Target sequence, immunogenic protein MPT64 from Mycobacterium tuberculosis: APKTYCEELKGTDTGQACQIQMSDPAYNINISLPSYYPDQKSLENYIAQTRDKFLSAATSSTPREAPYELNITSATYQSAIPPRGTQAVVLKVYQNAGGTHPTTTYKAFDWDQAYRKPITYDTLWQADTDPLPVVFPIVQGELSKQTGQQVSIAPNAGLDPVNYQNFAVTNDGVIFFFNPGELLPEAAGPTQVLVPRSAIDSMLA

Starting binder sequence, a nanobody (VHH) of 115 residues: QLQLVESGGGLVQAGGSMRLSCAASRNVSRFYMGWHRQAPGKQRELVAKIYSKYTFYADSVKGRFTISRDNTKNTVYLQMNSLKVEDTAVYYCAARSTTKTSDYWGQGTQVTVSS

The site on MPT64 mixes hydrophobic residues (Y121, W125, P131, L132, P133, P155, L159, P161, V162) with acidic ones (D122, D130, D160) and polar ones such as N156 and Q165. Numbering is sequential along each chain, not an antibody scheme, so every residue numbered above 115 is the target's. All structures and binding effects described here are computed predictions, not measurements.

## Trial 1

Is the F56T variant, mutated in CDR2, predicted to bind more or less avidly than the starting design?

Result: Less avidly, by prediction. F56 rests against target N156, whereas the threonine variant has no reliable pose. The small side chain probably cannot replace the ring's broad surface. The starting design stays.

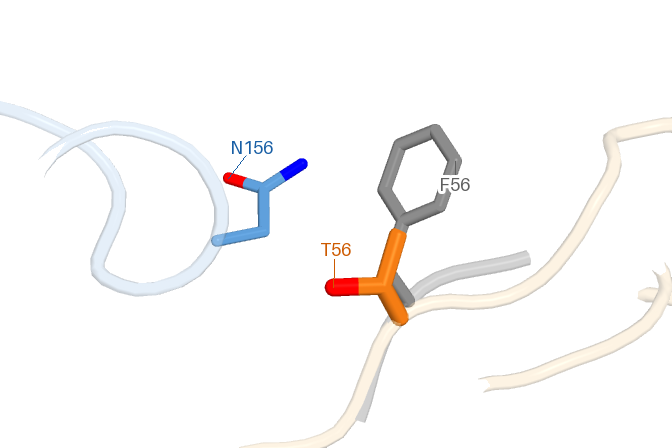
F56T beside target N156, with the old side chain gray, the new one orange and target residues blue. Only one of the repeated predictions is pictured each time, with dashes for its possible hydrogen bonds; the discussion ignores those that don't recur across predictions.

## Trial 2

Is Y32W in CDR1, with S52E in CDR2 and K100R and T101L in CDR3, modelled as affinity-enhancing, affinity-reducing or neutral?

Result: Affinity-reducing in the model, so the set is dropped. Beforehand, Y32 contacts target L159 and P161, K100 and T101 hydrogen-bond to D122, and S52 has no stable partner. The variant cannot be placed with confidence, and no single mutation can be blamed.

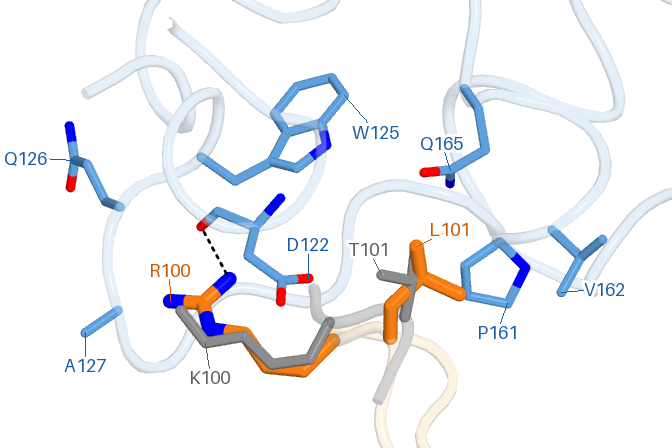
T101L and K100R near target D122, W125, P161 and Q165.

## Trial 3

Is the Y32A variant expected to keep, gain or lose binding?

Result: It is expected to keep it. Alanine gives up tyrosine's hydrogen bond to the target L159 backbone and its packing against L159 and P161. Binder K49, Y54 and F56 also lose contacts, but R30, T98 and T99 gain packing against D130, L132 and T129, respectively, which may compensate. Y32 stays.

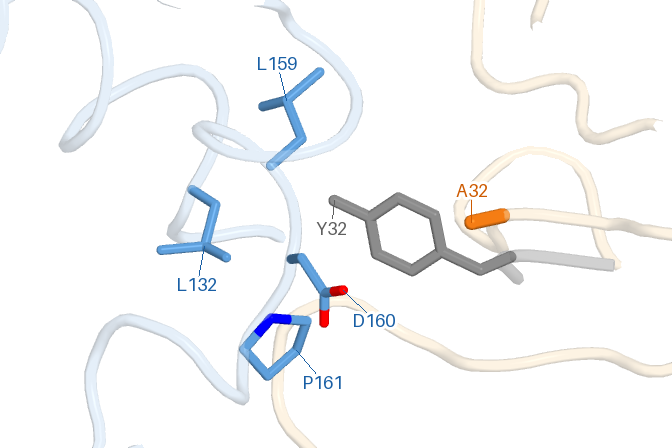
Y32A among target L132, L159, D160 and P161.

## Trial 4

What consequence does T98I in CDR3 have for predicted binding?

Result: Predicted binding becomes weaker. T98 hydrogen-bonds to target D130 and, through its backbone, to Y121. The isoleucine variant finds no dependable pose, plausibly because it lacks a hydroxyl to offer the aspartate. Threonine is retained.

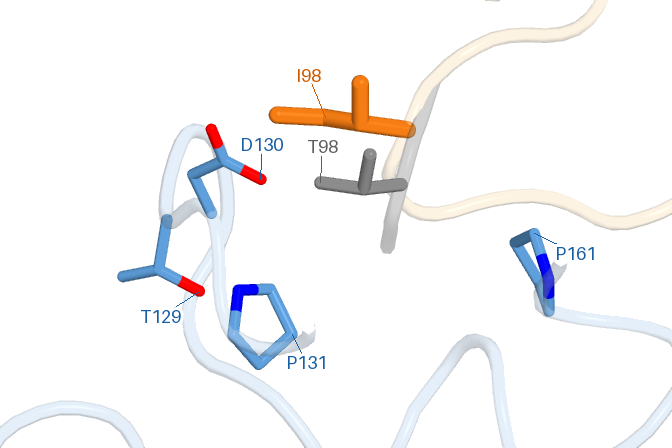
T98I near target T129, D130, P131 and P161.

## Trial 5

With F56Y in CDR2 and T98L, T99S and S102P in CDR3, is the binder predicted to bind more or less avidly?

Result: Less avidly, as computed, and the set is discarded. Originally, F56 meets target N156, T98 bonds to D130, T99 lies against W125 and P131, and S102 grazes D122. The new contacts are uncertain. Losing the T98 hydroxyl may contribute, as trial 4 suggests.

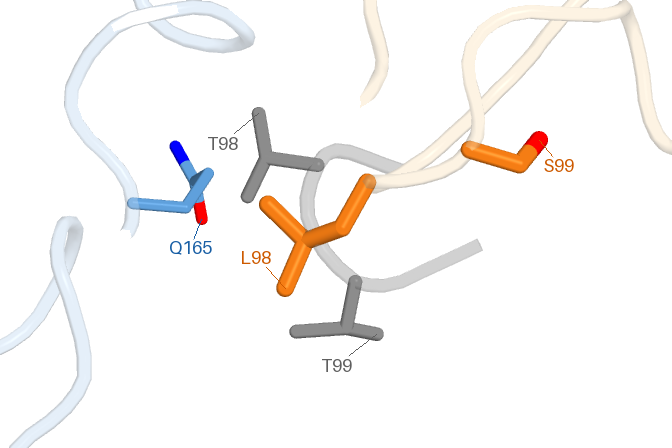
T98L and T99S with target Q165, the earlier binder overlaid on the variant's pose.

## Trial 6

Is Y32W alone modelled as affinity-enhancing, affinity-reducing or neutral?

Result: Strongly affinity-enhancing in the model, making this the best design so far. Tryptophan preserves tyrosine's packing against target L159 and the hydrogen bond to its backbone, while trading P161 for N156. Binder R30 and T98 also gain packing against D130 and L132.

Since alanine is tolerated here, tyrosine apparently adds little net benefit, whereas the larger indole may fit this surface better while still donating a hydrogen bond. The loss in trial 2 evidently involves the accompanying mutations.

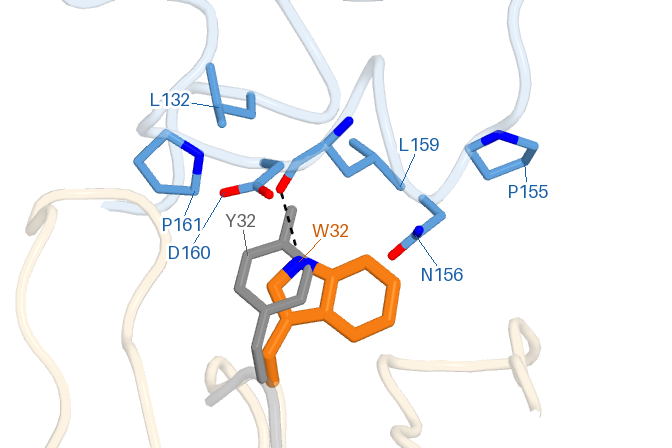
Y32W among target N156, L159, D160 and P161.

## Trial 7

Is the W32 design expected to keep, gain or lose binding on adding R30K in CDR1, S52R in CDR2, and T99S and T101L in CDR3?

Result: It is expected to gain binding, and all four mutations carry forward. Unlike serine, R52 reaches target D130, forming a salt bridge. L101 loses threonine's side-chain hydrogen bond to D122 but keeps the backbone one, and adds V162 to its packing against Y121, P161 and Q165. K30 still touches D130 but loses arginine's bond to the D128 backbone, while S99 maintains the packing against W125 and P131. Leucine plausibly suits its largely nonpolar neighbours, although this trial cannot apportion credit.

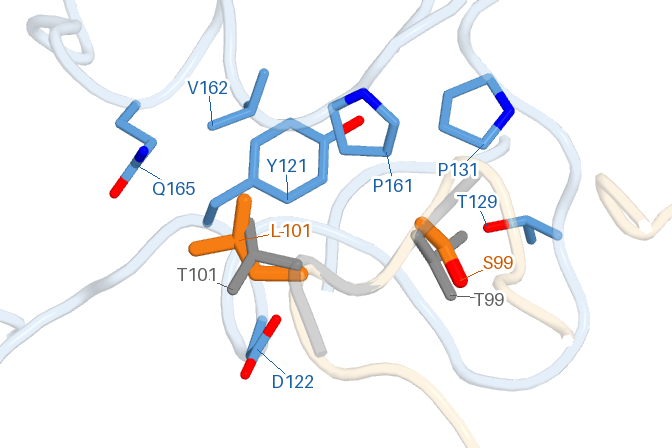
T101L and T99S near target Y121, D122, P131, P161, V162 and Q165.

## Trial 8

What does the charge reversal R52E do to predicted binding?

Result: Predicted binding is essentially unchanged. The salt bridge to target D130 gives way to two neighbouring negative charges, while binder K100 gains contact with A127. These contacts do not readily explain the tie, which suggests that the bridge contributes little. R52 stays.

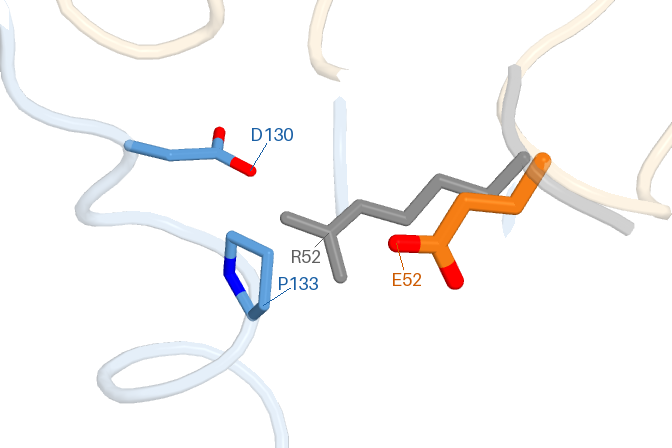
R52E beside target D130 and P133.

## Trial 9

Is a variant with K30Y, R52H, R96P and S97H, spanning all three CDRs, predicted to bind more or less avidly than the best design so far?

Result: Far less avidly, by prediction, so none is kept. Before mutation, K30 and R52 engage target D130, R96 pairs with D160 and touches P161, and S97 brushes P161. No trustworthy pose emerges afterwards. Proline might distort CDR3 by restricting its backbone, but its effect is not isolated.

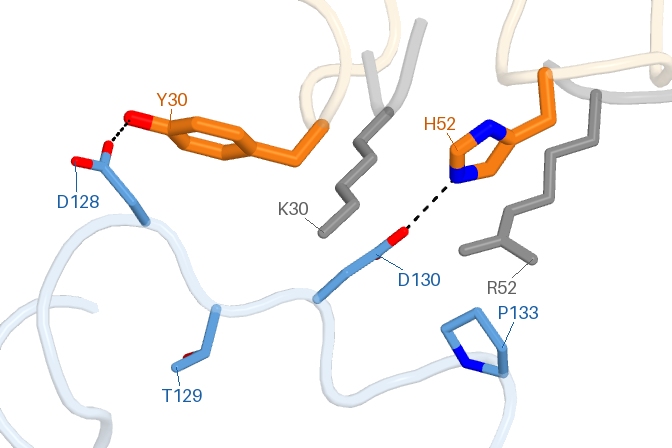
K30Y and R52H near target D128, T129, D130 and P133.

## Trial 10

Is the CDR1 combination V28I, S29D, K30R and F31Y modelled as affinity-enhancing, affinity-reducing or neutral?

Result: Neutral in the model, and it is not adopted. Positions 28, 29 and 31 make no lasting target contact before or after. R30 keeps the packing against target D130 and regains the bond to the D128 backbone, and binder R26 adds a salt bridge to D128. Such polar contacts may bring little because water competes for the same groups.

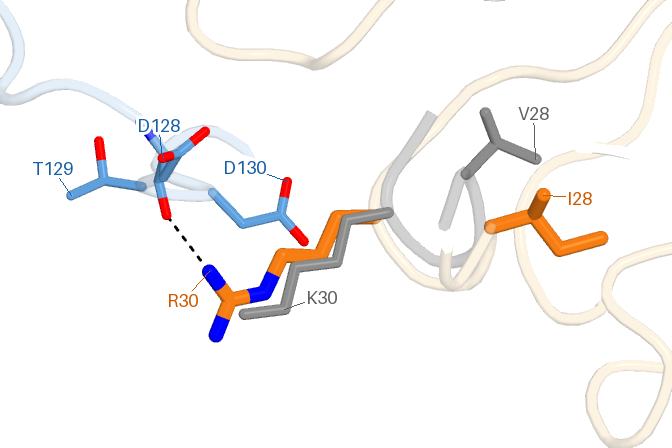
K30R and V28I with target D128, T129 and D130.

## Trial 11

Is a binder carrying T98I, S99V, K100H and L101K in CDR3 expected to keep, gain or lose binding?

Result: It is expected to lose a great deal, and the set is dropped. The existing stretch hydrogen-bonds to target Y121, D122 and D130 and covers W125, P131, L132, P161 and V162. Its replacement has no well-defined placement. T98I is already unfavorable alone, and a charged lysine among nonpolar neighbours may add to the cost.

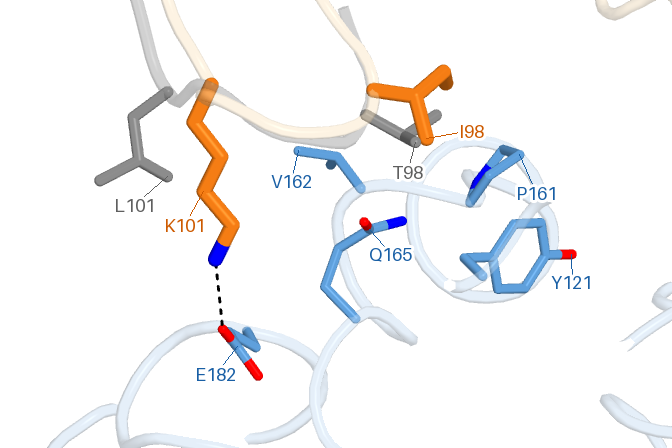
T98I and L101K with target Y121, P161, V162 and Q165, the earlier binder overlaid on the variant's pose.

## Trial 12

What consequence does L101Q have for predicted binding?

Result: Predicted binding probably becomes weaker, though this is uncertain. Glutamine keeps the backbone hydrogen bond to target D122, still touches Q165 and adds a hydrogen bond to it, but loses leucine's packing against Y121, P161 and V162. That nonpolar coverage seems worth more than the new bond. L101 stays.

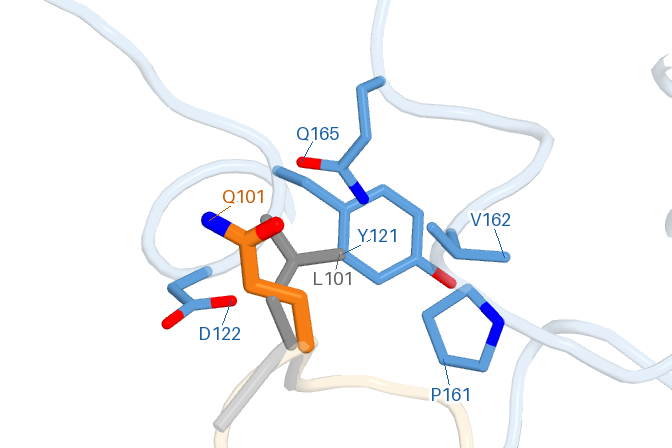
L101Q among target Y121, D122, P161, V162 and Q165.

## Trial 13

Is the R96Q variant, mutated in CDR3, predicted to bind more or less avidly?

Result: More avidly, as computed, and it becomes the best design so far. Glutamine retains the packing against target P161 but gives up arginine's salt bridge to D160, so the contacts alone do not explain the gain. Perhaps a shorter, uncharged side chain is easier to accommodate here.

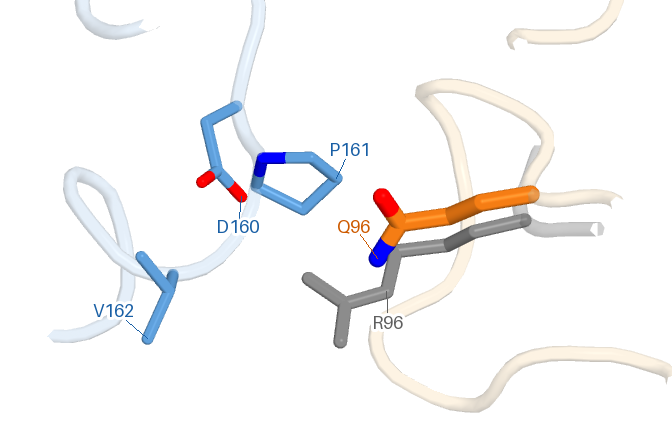
R96Q beside target D160, P161 and V162.

## Trial 14

Is W32G in CDR1, with K49Y and Y51M in CDR2 and S97F in CDR3, modelled as affinity-enhancing, affinity-reducing or neutral?

Result: Strongly affinity-reducing in the model, so it is set aside. Beforehand, W32 covers target N156 and L159, K49 hydrogen-bonds to N156, Y51 bonds to D130 while resting on P133 and L159, and S97 skims P161. The variant's contacts cannot be assigned reliably. Removing two aromatic rings around L159 is a plausible cause, but the four mutations cannot be separated.

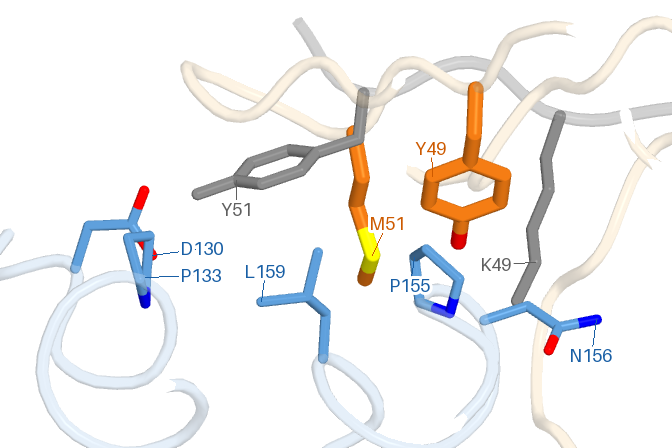
Y51M and K49Y near target D130, P133, N156 and L159.

## Trial 15

With W32Y, F56Y, T98L and L101E across the three CDRs, is the binder expected to keep, gain or lose binding?

Result: A large loss is expected, and the mutations are not kept. W32 and F56 had met target N156, T98 had bonded to D130 and the L132 backbone, and L101 had covered Y121 and P161. The variant yields no convincing pose. It reverses trial 6, removes the T98 hydroxyl and puts an acid at a position near D122, any of which could contribute.

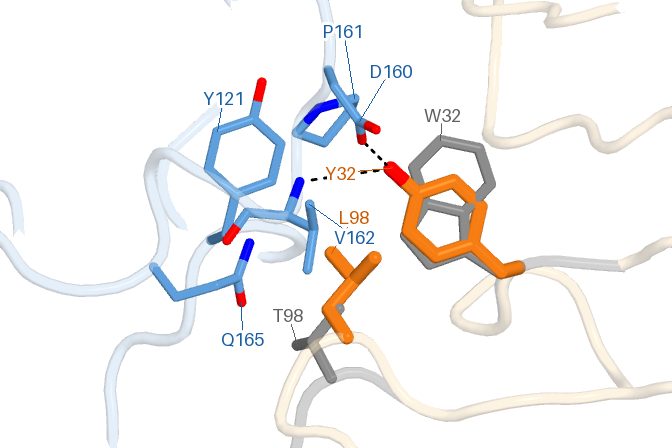
T98L and W32Y with target Y121, D160, P161 and Q165, the earlier binder overlaid on the variant's pose.

## The best design and what MPT64 favors

The best design overall comes from trial 13: QLQLVESGGGLVQAGGSMRLSCAASRNVSKFWMGWHRQAPGKQRELVAKIYRKYTFYADSVKGRFTISRDNTKNTVYLQMNSLKVEDTAVYYCAAQSTSKLSDYWGQGTQVTVSS

It carries R30K, Y32W, S52R, R96Q, T99S and T101L and is predicted to bind far better than the start, with moderate confidence in its modelled interface.

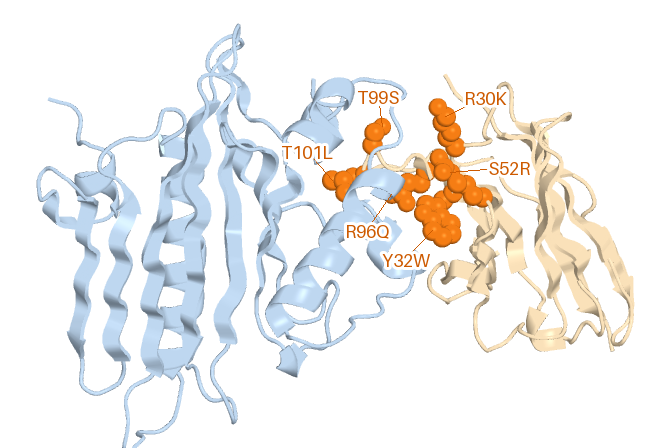
The whole final complex, with the target pale blue, the binder pale orange and side chains that differ from the start as orange spheres.

The predictions favor aromatic coverage around target N156 and L159, most clearly from tryptophan at binder position 32, alongside F56. Y51 and Y54 also line this surface, though neither is tested alone. In CDR3, they favor threonine at 98 to hydrogen-bond with D130, glutamine over arginine at 96 beside P161, and probably a nonpolar leucine at 101 against Y121 and P161. Backbone hydrogen bonds from positions 98 and 101 tie the loop to target Y121 and D122.

The predictions argue against shrinking F56 to threonine, placing a purely hydrophobic side chain at 98 and, less firmly, introducing glutamine or a charge at 101. They give little reason to chase salt bridges: despite the site's aspartates, reversing the charge at binder position 52 or adding a bridge to D128 leaves computed binding about the same.